# Side-chain changes in a nanobody against an AlpA family regulator

The target was an AlpA family phage regulatory protein from Burkholderiales.

Target sequence: MNTIKPLHLRGAEVDTLIGIGKTTRFSWQDPKSPYYDPTWPLPIRLGTRKTVYIADEVEAWLKARLLARS

Starting nanobody, numbered sequentially: EVQLLESGGGEVQPGGSLRLSCAASGFTISDYAMSWYRQAPGKQREWVSTIDDGGITTYAESVKGRFTISRDNAKNTLYLQMSSLRAEDTAVYYCAKYEPVYYDGRYVYDLYWGQGTLVTVKP

This is the structural model for those sequences.
């Protein structure tokens, strides 16, 4: 791919990028889960049956968690 | 019907400040996650900031520390306070409503967009 970043990532791409599984990802985004993270990026449905995450949002989330470990 | 109307764009010098507004109608703004996105000419639309229904805010790294998202629930209006503006911030800015869809046991969101307001930071 050219240097143009994709606007969005599919769930499997997010899982690979940050090293988690879909169960963990879903537990972070479900408000009823004991593991709910209100800062986790919201999954977007782009006009169709596909669910994506905004790549910059995922990156910002990851950086914020790394900084918070100080 | 859901409507989002952005305003407050204009021309500004580098280092300047602007506050964008997004007047919402047809829904209560505090019940939904809301975002700002922007699109520069010839580029893909990019995420700027989100405020969720509990008031938690997040920001793109490129704007963190310079932009502040907020809302005024009494006016049903979303804001983006922009400061320390740079030429790279030149874009049409859109507000977006996250419409929850509970599908197959999971929450996902449809985005509903406003018409946009142009911000130009002079070189």
């Amino acid at each position: 791919m050219n240097t143009i970043k994709p606007l969005h990532l599919r769930g499997a791409e997010v899982d690979t990028l940050i090293g988690i599984g879909k169960t963990t990802r879903f537990s972070w985004q479900d408000p009823k889960s004991p593991y709910y993270d209100p800062t986790w990026p919201l999954p977007i449905r782009l006009g169709t049956r596909k669910t994506v995450y905004i790549a910059d949002e995922v990156e910002a989330w990851l950086k914020a968690r790394l900084l918070a470990r100080s | 019907e859901v409507q989002l109307l952005e305003s407050g764009g204009g021309e500004v010098q580098p280092g300047g400040s602007l506050r964008l507004s997004c007047a919402a109608s047809g829904f209560t703004i505090s019940d939904y996650a809301m975002s700002w996105y922007r699109q520069a000419p010839g580029k893909q639309r990019e995420w700027v900031s989100t405020i969720d229904d509990g008031g938690i805010t997040t920001y793109a790294e490129s704007v963190k520390g310079r932009f502040t998202i907020s809302r005024d629930n009494a006016k049903n209006t979303l804001y983006l306070q922009m400061s320390s503006l740079r030429a790279e911030d030149t874009a049409v800015y859109y507000c977006a409503k996250y419409e929850p869809v509970y599908y197959d046991g999971r929450y996902v969101y449809d985005l509903y967009w406003g018409q946009g307001t142009l911000v130009t930071v002079k070189p």

All structures and binding outcomes described here were computed, not measured.

## CDR2 and the CDR3 strand

The first design changed binder Tyr59 to Phe in CDR2 and Tyr107 to Asp in CDR3. Predicted binding improved, making this the incumbent, the best design so far. Before and after, these positions only grazed target Ala60 and Pro43, respectively. Elsewhere, binder Tyr103 gained packing against target Arg45 and Thr48 and a hydrogen bond to the Thr48 backbone, while binder Val108 left target Thr51. The benefit may have been indirect, and neither change was isolated.

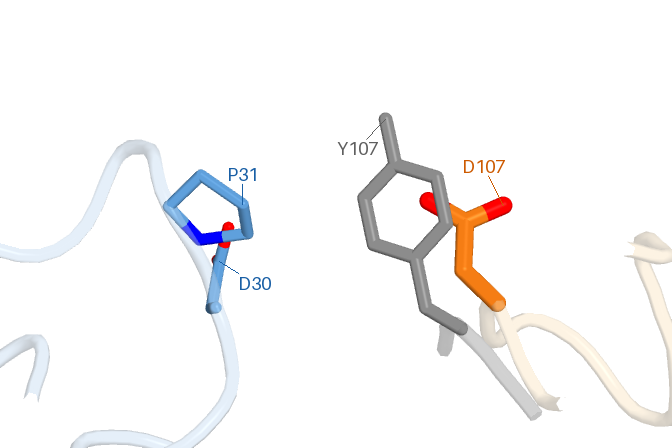
Tyr107 to Asp near target Asp30 and Pro31, with the old side chain gray, the new one orange and target residues blue. Each close-up shows one of several predicted models, with close polar atoms joined by dashes; the discussion ignores those that don't recur across predictions.

With Asp52 to Lys in CDR2 and Asp110 to Glu in CDR3, the modelled interface improved, and both changes were carried forward. Asp52 had scarcely reached target Pro38, whereas the longer Lys hydrogen-bonded to the backbone of target Pro38 and Trp40 and lay against Leu42. Lysine can donate hydrogen bonds to carbonyls, which a carboxylate cannot. Position 110 traded its salt bridge with target Arg45 for packing, and binder Ile56 gained contact with target Thr39.

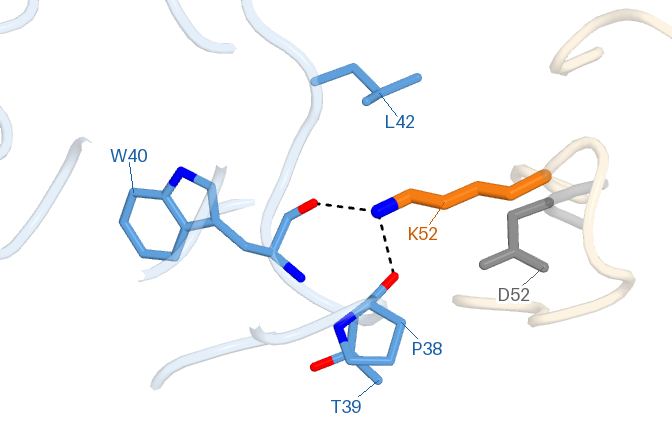
Asp52 to Lys beside target Pro38, Thr39, Trp40 and Leu42.

## CDR3 opposite target Phe26

Changing Arg106 to Leu in CDR3 left predicted binding essentially unchanged, and the incumbent stood. Both side chains rested on target Phe26, suggesting that this contact did not need a positive charge.

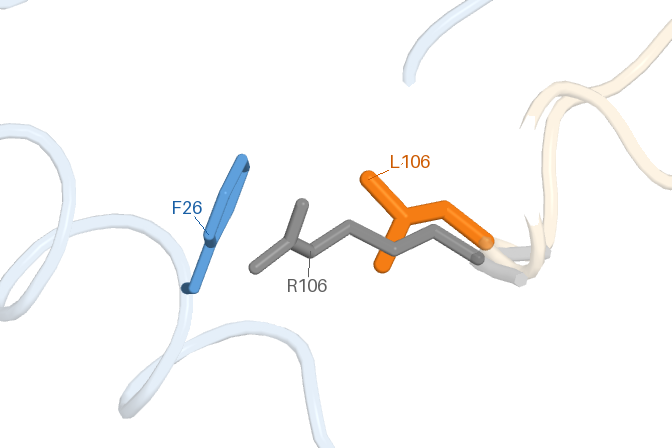
Arg106 to Leu beside target Phe26.

Phe59 to Tyr combined with Arg106 to Tyr was computed to be neutral. Position 59 still only brushed target Ala60 with its hydroxyl restored, and the Tyr106 ring took over the contact with target Phe26.

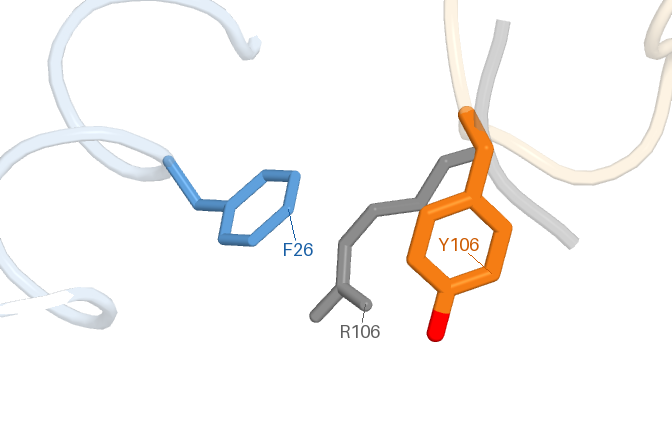
Arg106 to Tyr beside target Phe26.

Arg106 to Phe gave a predicted binder comparable to the incumbent. The new ring met target Phe26 as Arg had, so pairing aromatic side chains brought no evident advantage.

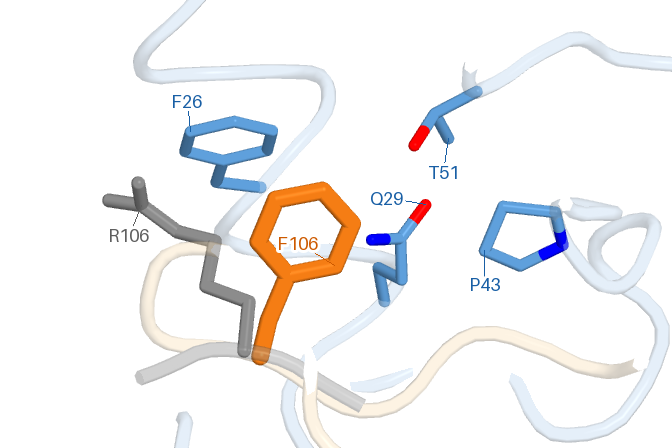
Arg106 to Phe with target Phe26, Gln29, Pro43 and Thr51.

## Packing by CDR3 and CDR2

The next design paired Tyr98 to Ile with Val108 to Met, both in CDR3, and the modelled interface deteriorated sharply. Tyr98 had covered target Leu42 and Ile44, but Ile reached only Leu42. Val108 had fitted against target Ile44, Arg45 and Thr51, whereas the longer, flexible Met made only glancing contacts. Both positions thus lost Ile44, a plausible cause that could not be assigned to either alone.

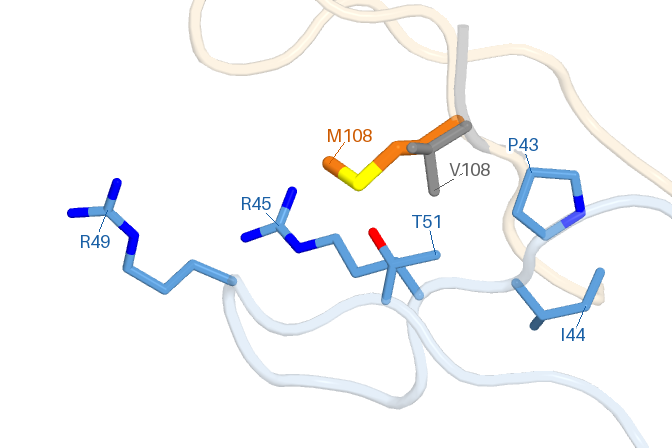
Val108 to Met among target Pro43, Ile44, Arg45, Arg49 and Thr51.

Ile56 to Trp in CDR2, together with Val108 to His, reduced predicted binding. Trp kept the contact with target Thr39 but lost Pro38. His hydrogen-bonded to target Thr51 while giving up Ile44 and Arg45. The new polar bond apparently did not repay the lost packing.

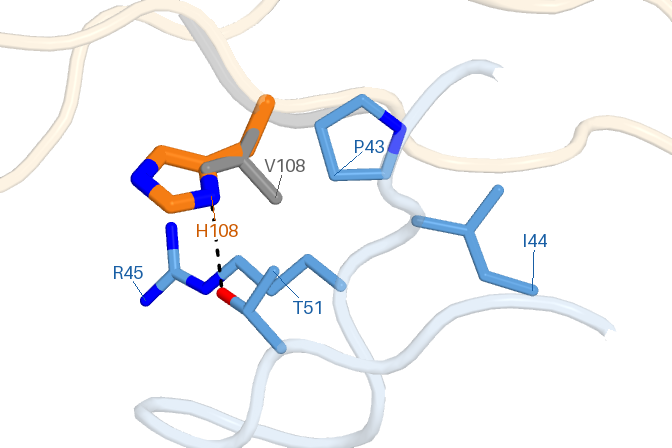
Val108 to His among target Pro43, Ile44, Arg45 and Thr51.

Ile56 to Ser with Arg106 to Met was computed to be strongly unfavorable. The nanobody could not be placed reliably, leaving no new contacts to inspect. A small, polar Ser would probably forfeit the packing of Ile56 on target Pro38 and Thr39, although a contribution from Met106 was not excluded.

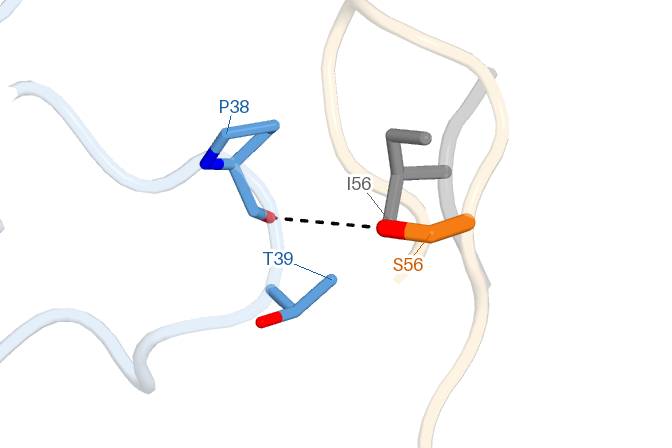
Ile56 to Ser beside target Pro38 and Thr39.

Combining Tyr98 to His with Arg106 to Asp produced a far poorer predicted binder, with no dependable binding geometry. His offers less nonpolar surface to target Leu42 and Ile44, and Asp would put a short, charged group by target Phe26. Either could have been responsible.

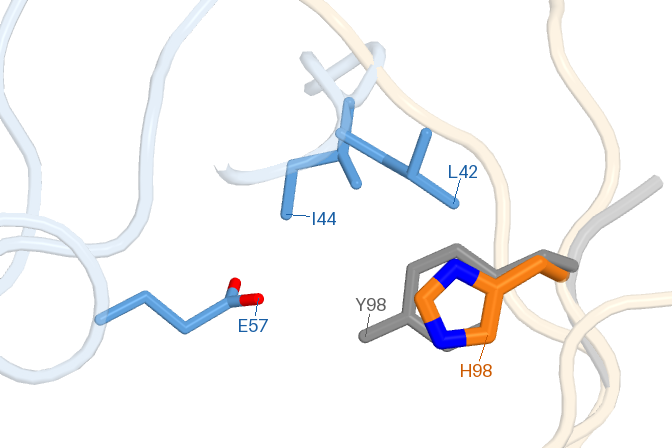
Tyr98 to His, laid onto the earlier design's pose, with target Leu42, Ile44 and Glu57.

## CDR3 along target Phe26 and Leu42 to Thr48

Predicted binding was about the same after Arg106 to Val. Even this short, branched side chain preserved the contact with target Phe26.

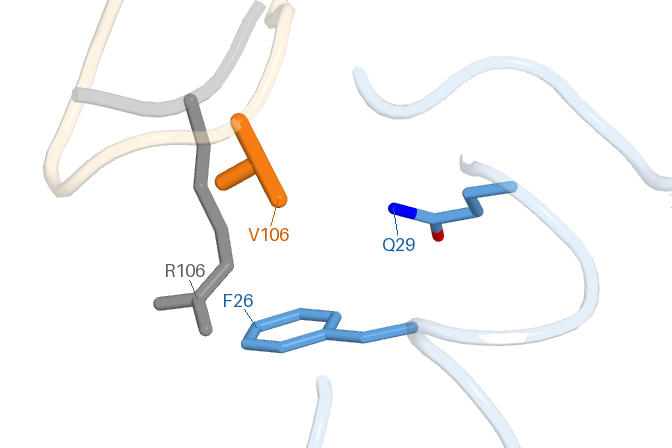
Arg106 to Val near target Phe26 and Gln29.

Arg106 to Tyr, this time alone, made no appreciable difference to predicted binding. Tyr leaned on target Phe26 in place of Arg, and binder Ile56 lost its contact with target Pro38 at no evident cost.

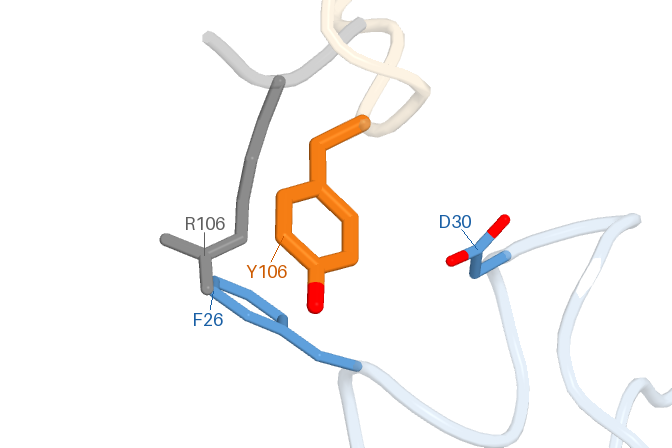
Arg106 to Tyr near target Phe26 and Asp30.

When Arg106 to Leu was joined by Tyr109 to Val, the modelled interface deteriorated. Val109 retained the backbone hydrogen bonds to target Pro43 and Arg45 and the contact with Leu42, but its side chain shifted from Pro43 to Ile44. Binder Tyr98 and Val108 both lost target Ile44. Because Leu106 alone had been neutral, the loss of the Tyr109 ring was the likelier cause.

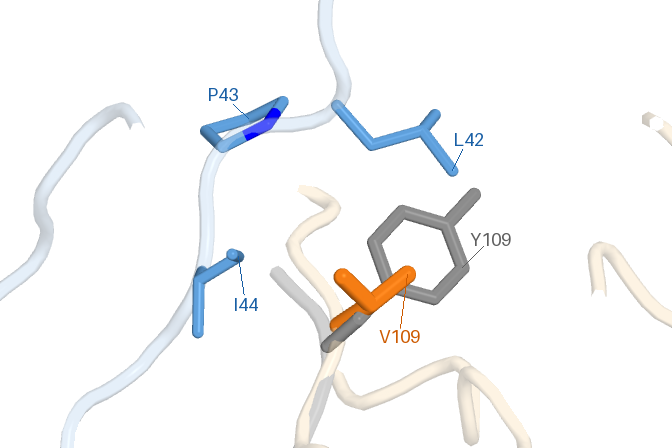
Tyr109 to Val beside target Leu42, Pro43 and Ile44.

Glu110 to Gln was computed to be neutral. Glu had lain against target Arg45, and the uncharged Gln only skimmed it, implying that a negative charge here contributed little.

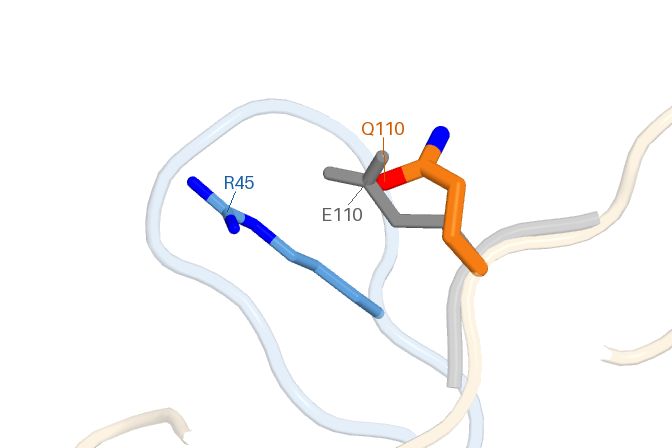
Glu110 to Gln beside target Arg45.

Changing Tyr103 to Thr in CDR3 left predicted binding level with the incumbent. Tyr103 had by then retained only a marginal contact with target Thr48, so little was lost when Thr made no persistent contact.

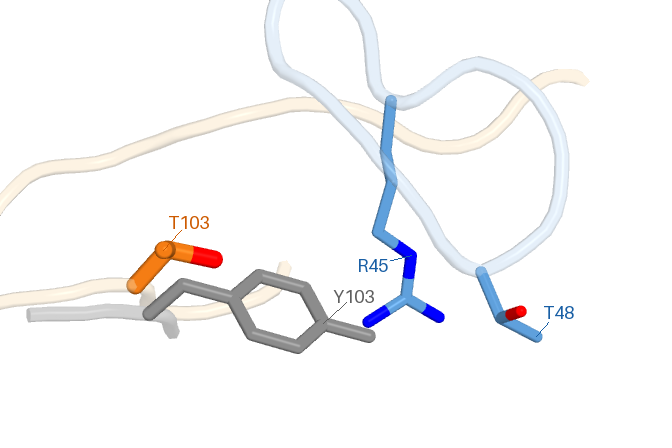
Tyr103 to Thr near target Arg45 and Thr48.

Tyr98 to Ala yielded a poorer predicted binder. The methyl group hardly reached target Leu42 and missed Ile44, while binder Val108 slipped from target Ile44 and Thr51 to Pro43. This single change isolated the value of Tyr98, whose ring probably both covered the hydrophobic patch and helped seat the loop.

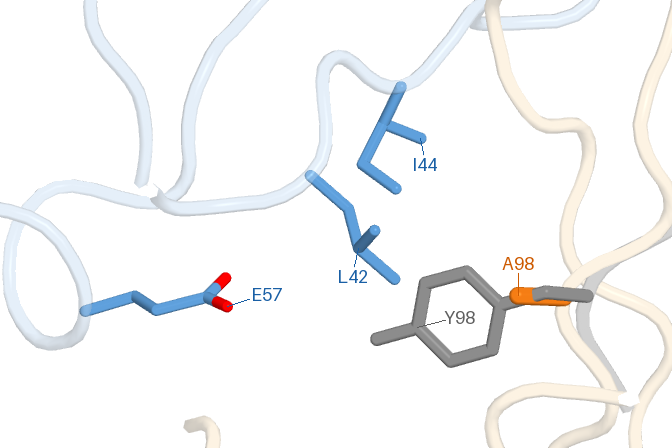
Tyr98 to Ala with target Leu42, Ile44 and Glu57.

## CDR2 and the middle of CDR3

Lys52 to Asp and Phe59 to Tyr, both reversions, greatly reduced predicted binding, and no credible pose emerged. Tyr59 had been tolerated earlier, pointing to the loss of the Lys52 hydrogen bonds with the target backbone. The starting design had docked with Asp52, however, so the severity probably depended on other residues, perhaps Asp107 or Glu110.

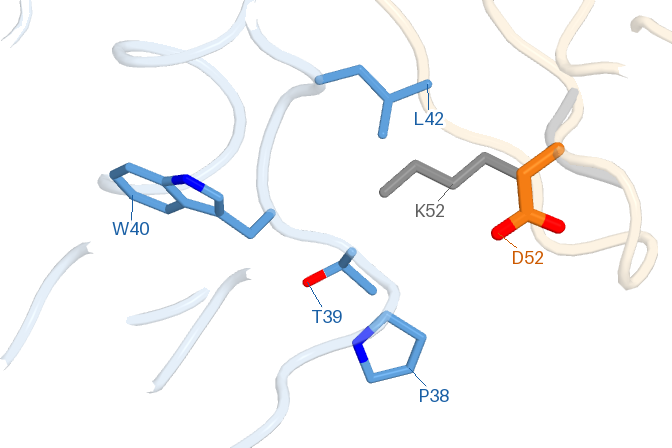
Lys52 to Asp, laid onto the earlier design's pose, with target Pro38, Thr39, Trp40 and Leu42.

Asp107 to Val with Tyr109 to Trp was computed to be unfavorable. Position 107 stayed at the fringe of target Pro43, and Trp reproduced the packing and backbone bonds of Tyr. Binder Val108 lost target Ile44, but the contacts otherwise left the result unexplained.

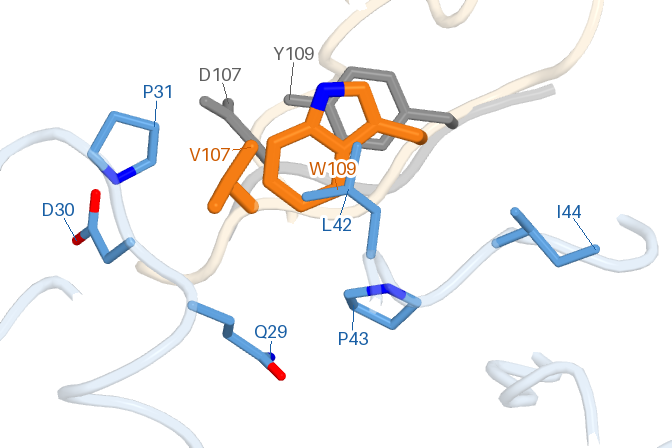
Tyr109 to Trp and Asp107 to Val, with target Gln29 to Pro31 and Leu42 to Ile44.

After Asp104 to Gly in CDR3, the modelled interface improved, and this design became the incumbent. Neither residue touched the target consistently. In the binder framework, however, Tyr37 gained packing on target Pro6, and Gln44 hydrogen-bonded to the backbone of target Lys5. Added loop flexibility or the removal of a charge may have let the nanobody settle differently.

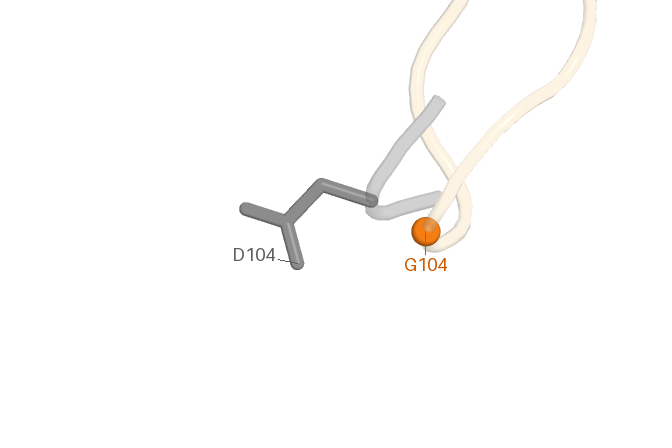
Asp104 to Gly, with no target residue close enough to be drawn.

Lys52 to Glu made a far poorer predicted binder, for which no trustworthy pose was obtained. A carboxylate would be unable to donate hydrogen bonds to the carbonyls of target Pro38 and Trp40 and might repel them, consistent with the Asp52 reversion.

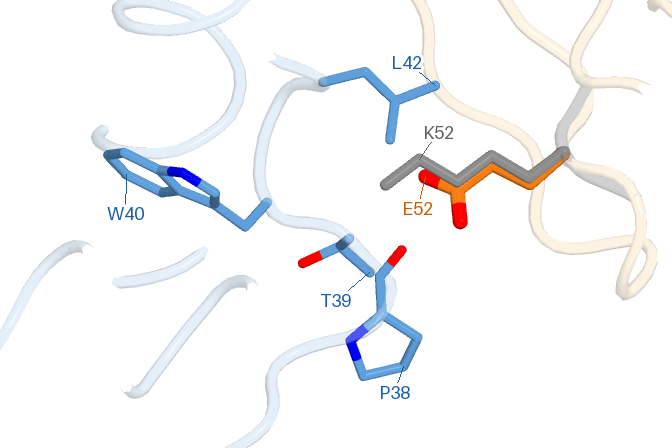
Lys52 to Glu, laid onto the earlier design's pose, with target Pro38, Thr39, Trp40 and Leu42.

## The whole interface

The best design carried Asp52 to Lys, Tyr59 to Phe, Asp104 to Gly, Tyr107 to Asp and Asp110 to Glu. It was a far better predicted binder than the starting nanobody, with a confidently modelled interface.

Final sequence: EVQLLESGGGEVQPGGSLRLSCAASGFTISDYAMSWYRQAPGKQREWVSTIKDGGITTFAESVKGRFTISRDNAKNTLYLQMSSLRAEDTAVYYCAKYEPVYYGGRDVYELYWGQGTLVTVKP

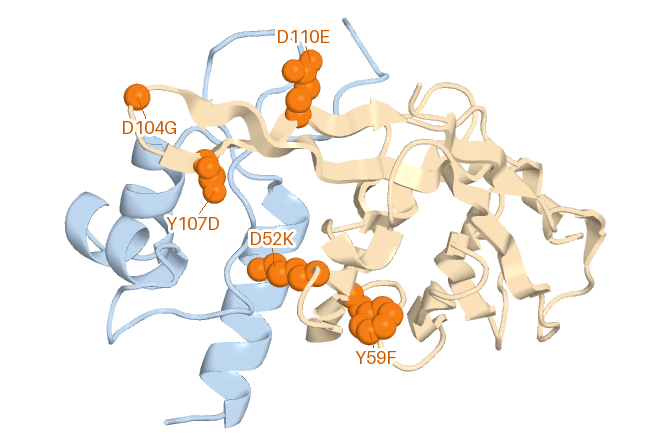
The final complex, with the target pale blue, the binder pale orange and side chains that differ from the start as orange spheres.

The predictions favored a binder that covered target Leu42 to Arg45 with CDR3: a large ring at Tyr98, a compact branched Val108, and Tyr109 pairing its backbone with target Pro43 and Arg45. In CDR2, they favored a long, positive hydrogen-bond donor at Lys52 and, less certainly, an aliphatic Ile56. Gly was preferred to Asp at binder position 104, away from the contact surface. Binder Leu111 on target Ile44, binder Trp47 on the helix bearing target Asp56 to Ala60, and framework residues along the target's N-terminal segment also formed contacts but were never varied.

Binder position 106 accepted Arg, Leu, Val, Phe or Tyr, and neither the ring at 103 nor the charge at 110 appeared necessary. The predictions argued against an acid at 52, truncation of Tyr98, and changes that drew Tyr98 or Val108 off target Ile44. Designs with Ser or Trp at 56, Met or His at 108, or Val or Trp at 109 were also disfavored, although each was seen only alongside another change.